# A nanobody against a SnoaL-like protein, change by change

The target is a bacterial SnoaL-like domain-containing protein. The site consists mostly of strands, bordered by helix and loop residues, and it mixes nonpolar surface with charged side chains.

Target sequence: MTTSEIATVLAWHDALNAADIETLVALSTDDIDIGDAHGAVQGHDALRGWASSLTTTAELGRMYVHHGVVVVEQKITSGEDPGIARTGAAAFRVVQDHVASVFRHEDLASALAATELTEDDLVD

Starting nanobody: EVQLVESGGGLVQPGGSLRLSCAASGFTFSDYAMSWVRQAPGKGLEWIGRIRDGGSTKYNPSLKSLVTISRDNSKNTLYLQMNSLRAEDTATYYCARVSTLFPPSFSLSFRMSYWGQGTTVTVSS

Modelled complex:
Amino acid sequence: MTTSEIATVLAWHDALNAADIETLVALSTDDIDIGDAHGAVQGHDALRGWASSLTTTAELGRMYVHHGVVVVEQKITSGEDPGIARTGAAAFRVVQDHVASVFRHEDLASALAATELTEDDLVD
Amino acid sequence: EVQLVESGGGLVQPGGSLRLSCAASGFTFSDYAMSWVRQAPGKGLEWIGRIRDGGSTKYNPSLKSLVTISRDNSKNTLYLQMNSLRAEDTATYYCARVSTLFPPSFSLSFRMSYWGQGTTVTVSS
């Protein structure tokens, strides 16, 4: 377990939810990869566009950490239909206190399968 | 700067063996899963296998009996041992650092975060 990886992911998450785009970019590497079921994009300019178009917010649940990889369970709420929430997950690669890549998975099982993290990696 | 440099390629006779090496620098090698991928002339990328930071391996089932992946974390080096080589094993062999985030439905170019320049293996009489 490392608090640096967790702190970075939490700060990145808070910046995204607050629509604080410049903080989000500052917490991200120059070549950050951002992906989801629709595809992947790269770089600070792509991150700004992706973040600005996002219509959901996420509350974080269980977290798993292994050697710079963080998987976090998410409760995702749509601004378009705020009475509806769903469970998802995000996988992060953290390098030197910056997010180097993020992938938004449809659920925790998908994120754990892709990263090969297990229940042994769960953070209290 | 992340660098992956493959070596050990060359000409080998059918039935021969070859060990490829990949020297890694610019990142904490022992934290990452690593992969070998090959591309035969005029063909697409073919995944060979990957080795986790702790040494566990997973292989392409069609190649499993022919290849062994190993690593030496103290030397920042990834290895591919190939045995009983055939003409169809002629390819450029790439070392790649695995992106642990993207699901298998994504192409190899998304699932690997950095690639070496490749080393060419030619299997010919």

All structures and binding effects described here are computed, and none is measured at the bench. Numbering runs sequentially along each chain, not by an antibody scheme. Each trial modifies the incumbent, the best design so far.

## CDR3 on the strands, with CDR1 and CDR2 alongside

Trial 1, L101Q, ranks worse than the starting design. The binder's L101, in CDR3, lies against target A91, F92, S101 and V102 and makes a backbone hydrogen bond to H105. The variant has no reliable placement, but a polar amide plausibly suits this largely nonpolar patch poorly.

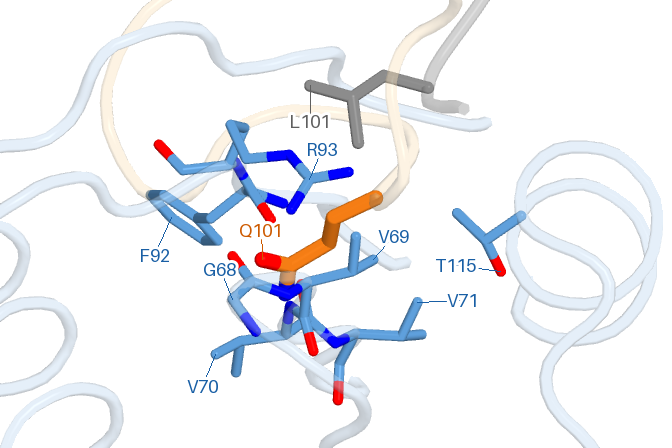
L101Q laid onto the incumbent's pose near target V69, F92 and R93, with the old side chain gray, the new one orange and target residues blue. Dashes in these pictures mark polar contacts in a single prediction; the text goes by what most predictions agree on, which may be fewer bonds.

Trial 2, F29I+D53E+T100P, leaves computed binding about level, so the incumbent stays. Neither residue at binder position 29 keeps steady contact with the target. E53 trades hydrogen bonds to target H66 and H67 for a salt bridge to R93. Proline, which has no amide hydrogen, loses T100's backbone bond to target T115 and only grazes the surface. The pose shifts, with binder R97 gaining a salt bridge to target D31 and binder F106 losing its packing, so gains and losses may cancel.

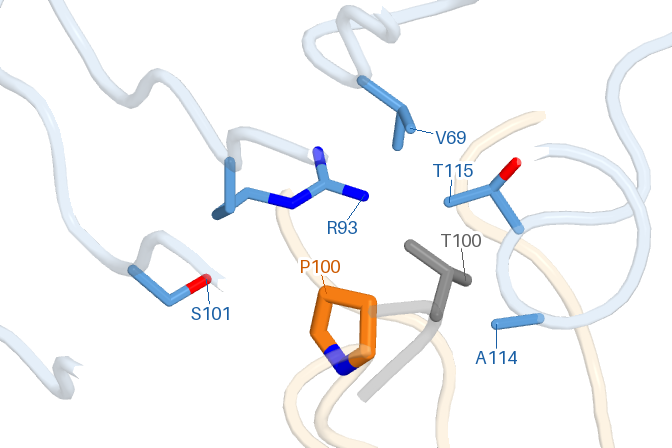
T100P beside target R93, S101 and T115.

In trial 3, L101F is predicted to weaken binding. Phenylalanine keeps the position hydrophobic, yet the model no longer settles on a pose. The ring may be too bulky for the space leucine occupies against the strands.

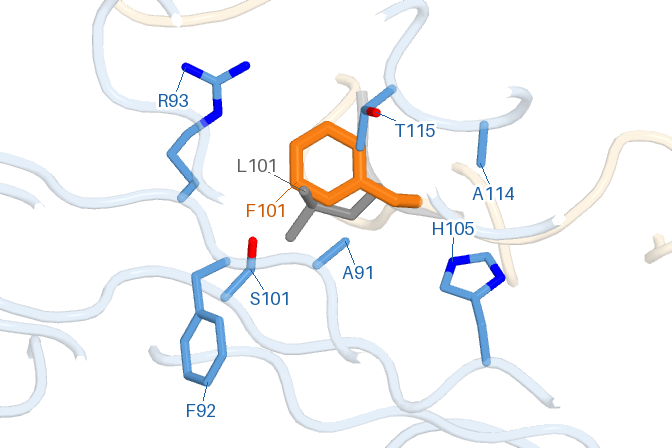
L101F among target A91, F92, S101 and H105.

With Y32K in trial 4, computed binding goes down. The CDR1 tyrosine rests against target R93. The lysine's contacts are uncertain, but replacing an aromatic face with a positive charge beside arginine is probably unfavorable.

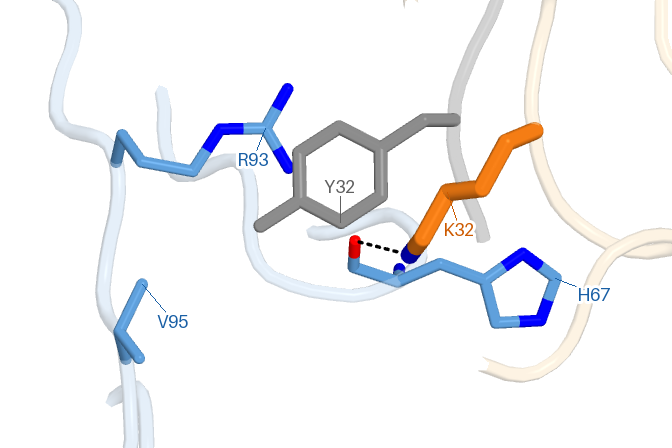
Y32K near target H67, R93 and V95.

Trial 5, D53Y+T100Y+L101W, ranks worse. Large aromatics replace the residues that bond to target H66, H67 and T115 and cover the patch around A91, and no dependable pose results. Crowding would agree with L101F, though no single change can be blamed.

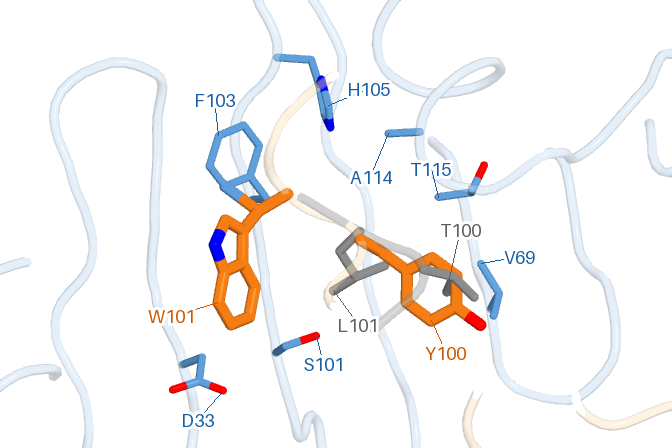
L101W and T100Y with target V69, F103, H105 and T115.

## The aromatic contacts and the polar rim

Trial 6, D53G+F102L+Y114F, is expected to reduce affinity. It removes the carboxylate facing target H66 and H67, the ring lying on target A40 and F103, and the tyrosine hydroxyl near target D31. Any of these losses could matter, and the variant's placement is too uncertain to separate them.

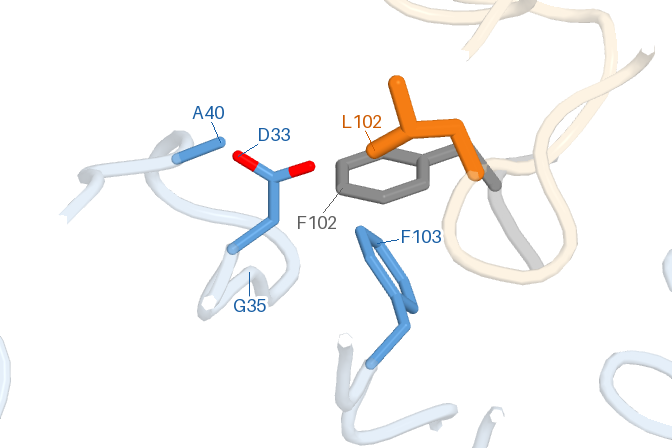
F102L laid onto the incumbent's pose beside target D33, G35, A40 and F103.

Trial 7, S30H+D31S+R50E, is less likely to bind, by the model. In the incumbent, binder S30 brushes target H67, binder D31 sits against that histidine, and R50 pairs with target E116. The variant has no convincing pose, perhaps because CDR1 is disturbed or because an acid now faces an acid.

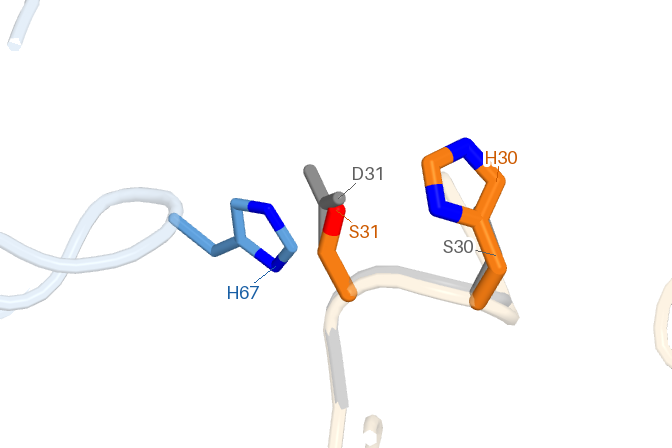
D31S and S30H laid onto the incumbent's pose next to target H67.

Y114D, in trial 8, lowers computed binding. The binder's Y114 hydrogen-bonds to target D31. Aspartate is shorter and carries the same charge as that partner, which could explain why this variant cannot be placed reliably.

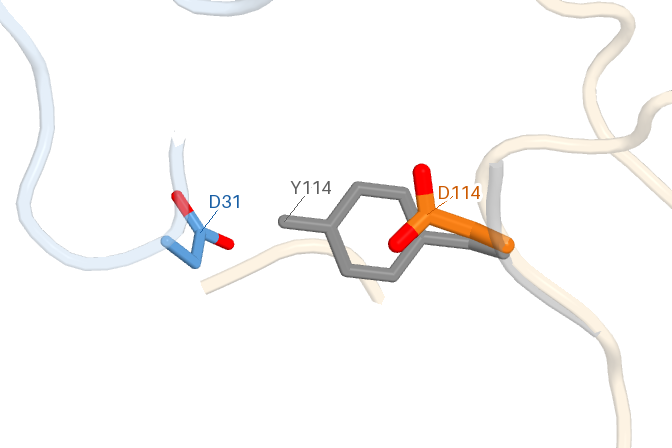
Y114D laid onto the incumbent's pose opposite target D31.

## CDR3 around target F103 and H105

Trial 9, R50E+L101G+F106I, ranks far better and becomes the incumbent. G101 gives up leucine's packing but keeps the backbone bond to target H105. I106 still touches target F103, though not G39, and E50 loses the salt bridge to target E116.

The pose shifts, and binder D31 and D53 both form salt bridges with target R93, with D31 adding a backbone hydrogen bond. Meanwhile binder Y32 leaves R93, and hydrogen bonds from binder R52 and D53 to target E116 and H66 disappear. Glycine's small size and flexibility may let the loop reseat, but this trial does not isolate its contribution.

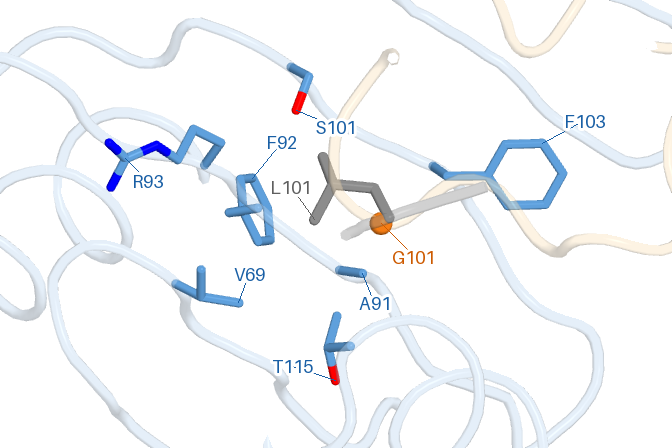
L101G with target A91, F92, R93, S101 and F103.

Trial 10, K58D+P103R+I106S, ranks far worse than this new incumbent. Binder K58 pairs with target E116, P103 lies against target F103 and H105, and I106 also touches target F103. No trustworthy pose remains, and both the charge reversal and the loss of nonpolar contact are plausible causes.

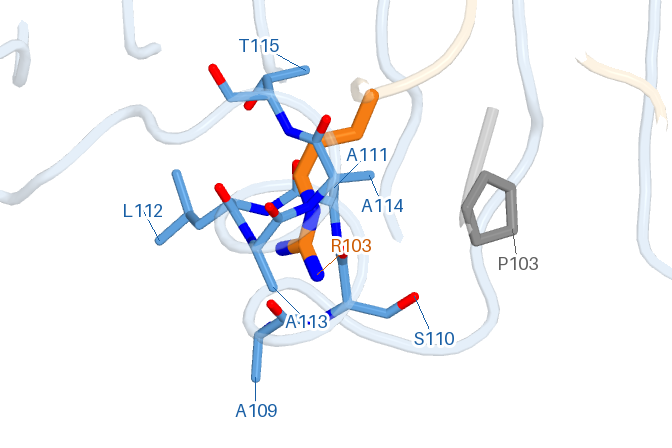
P103R laid onto the incumbent's pose near target S110, A114 and T115.

Computed binding falls sharply in trial 11, G101L+I106Y+F110R. Bulk returns at binder positions 101 and 106, while a charged arginine replaces the ring covering target G39 and A40. The new contacts are unresolved. The shifted loop may lack room, or that small nonpolar patch may disfavor a charge.

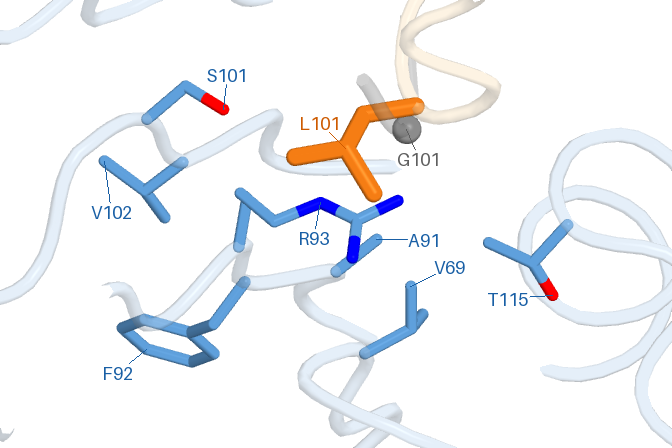
G101L among target A91, F92, S101 and V102.

Trial 12, P103S, is predicted to weaken binding greatly. The binder's proline sits against target F103 and H105, and with serine the model finds no secure placement. Proline probably contributes both a nonpolar surface and a constrained backbone that shapes CDR3.

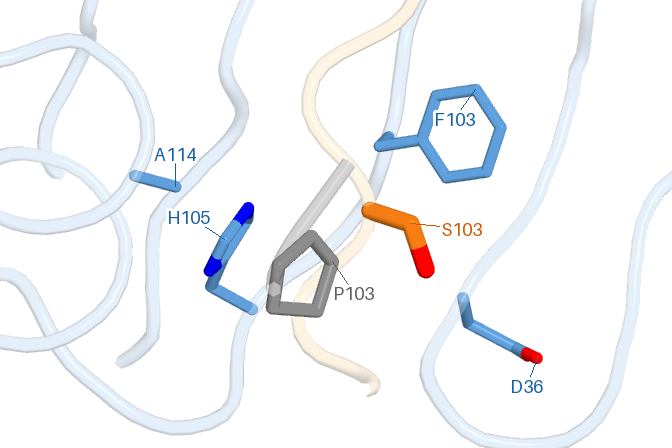
P103S beside target D36, F103, H105 and A114.

## CDR2 and the acidic edge

Trial 13, E50R, is expected to enhance affinity and is carried forward as the incumbent. Glutamate has no steady target contact, whereas arginine restores the salt bridge to target E116, the likely source of the gain. Binder D31 gains a hydrogen bond to target Q96, and Y114 gains one to target D31. In exchange, salt bridges from binder D31 to target R93 and from binder R97 to target D33 are lost, as is F110's contact with target G39. The improvement in trial 9 thus seems to come despite R50E.

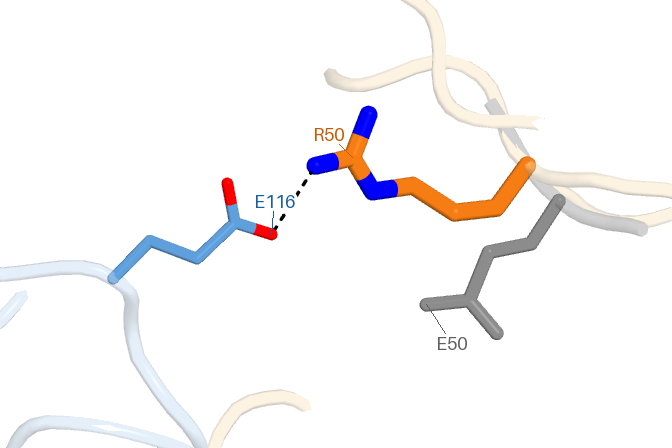
E50R opposite target E116.

## The middle of CDR3 and its polar flanks

Trial 14, D53G+F102P+Y114F, ranks far worse. In the incumbent, D53 pairs with target R93, F102 spreads across target D33, I34, G35, A40 and F103, and Y114 bonds to target D31. The groups suited to these contacts all go together, leaving no reliable pose and no way to apportion the loss.

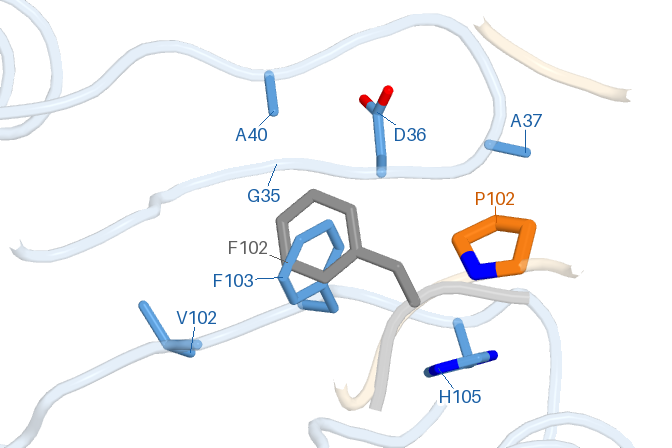
F102P with target G35, A40, F103 and H105.

Trial 15, D53E+G101L+F110R, is much less likely to bind, by the model. It lengthens the acid facing target R93, adds a side chain where the binder's backbone meets target H105, and puts a charge over target A40. Its pose is undetermined. G101L+F110R also appears in trial 11, which casts suspicion on that pair without separating them.

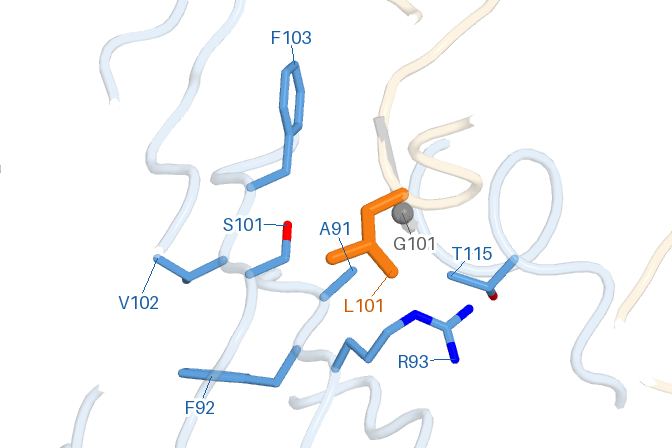
G101L near target A91, R93, S101 and F103.

In trial 16, F102L is expected to reduce affinity substantially. Leucine is hydrophobic too, but the variant cannot be placed with confidence. The surface from target D33 through G35 to A40 and F103 appears to need a broad, flat ring.

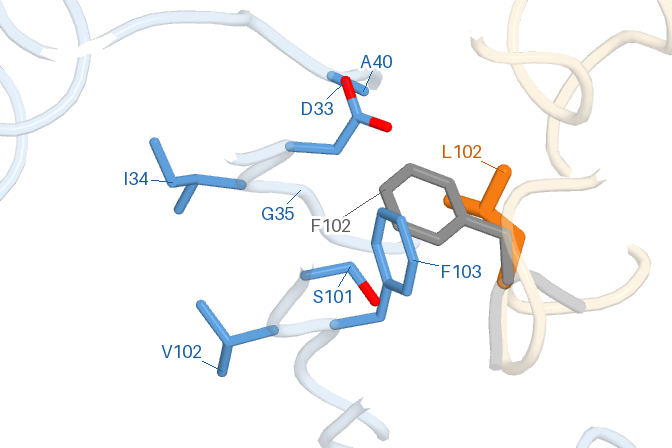
F102L among target D33, I34, G35, A40 and F103.

## The whole interface

The best design overall comes from trial 13. It differs from the start only by L101G+F106I, ranks far better than the start, and has a confidently predicted interface.

Final sequence: EVQLVESGGGLVQPGGSLRLSCAASGFTFSDYAMSWVRQAPGKGLEWIGRIRDGGSTKYNPSLKSLVTISRDNSKNTLYLQMNSLRAEDTATYYCARVSTGFPPSISLSFRMSYWGQGTTVTVSS

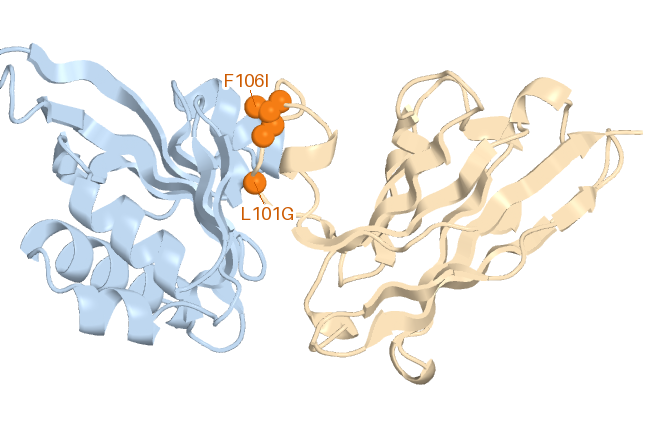
The final complex, with the target pale blue, the binder pale orange and the changes L101G and F106I as orange spheres.

The predictions favor an interface centered on the binder's CDR3. Single changes give the clearest support to phenylalanine at 102, lying over target G35 and its neighbors, and to proline at 103, against target F103 and H105. Glycine at 101 and isoleucine at 106 are favored as a pair, while binder F110 covers target A40.

Around this core, the predictions favor complementary charges and hydrogen bonds. Binder R50 and K58 meet target E116, D53 meets target R93, and R97 and the Y114 hydroxyl meet target D31. Binder D31, S99 and T100 add hydrogen bonds to target Q96, D33 and S101, respectively. On the binder, the predictions disfavor glutamine or an aromatic ring at 101, loss of the ring at 102 or 103, lysine at 32, and acids at 50 or 114, where the target is itself acidic.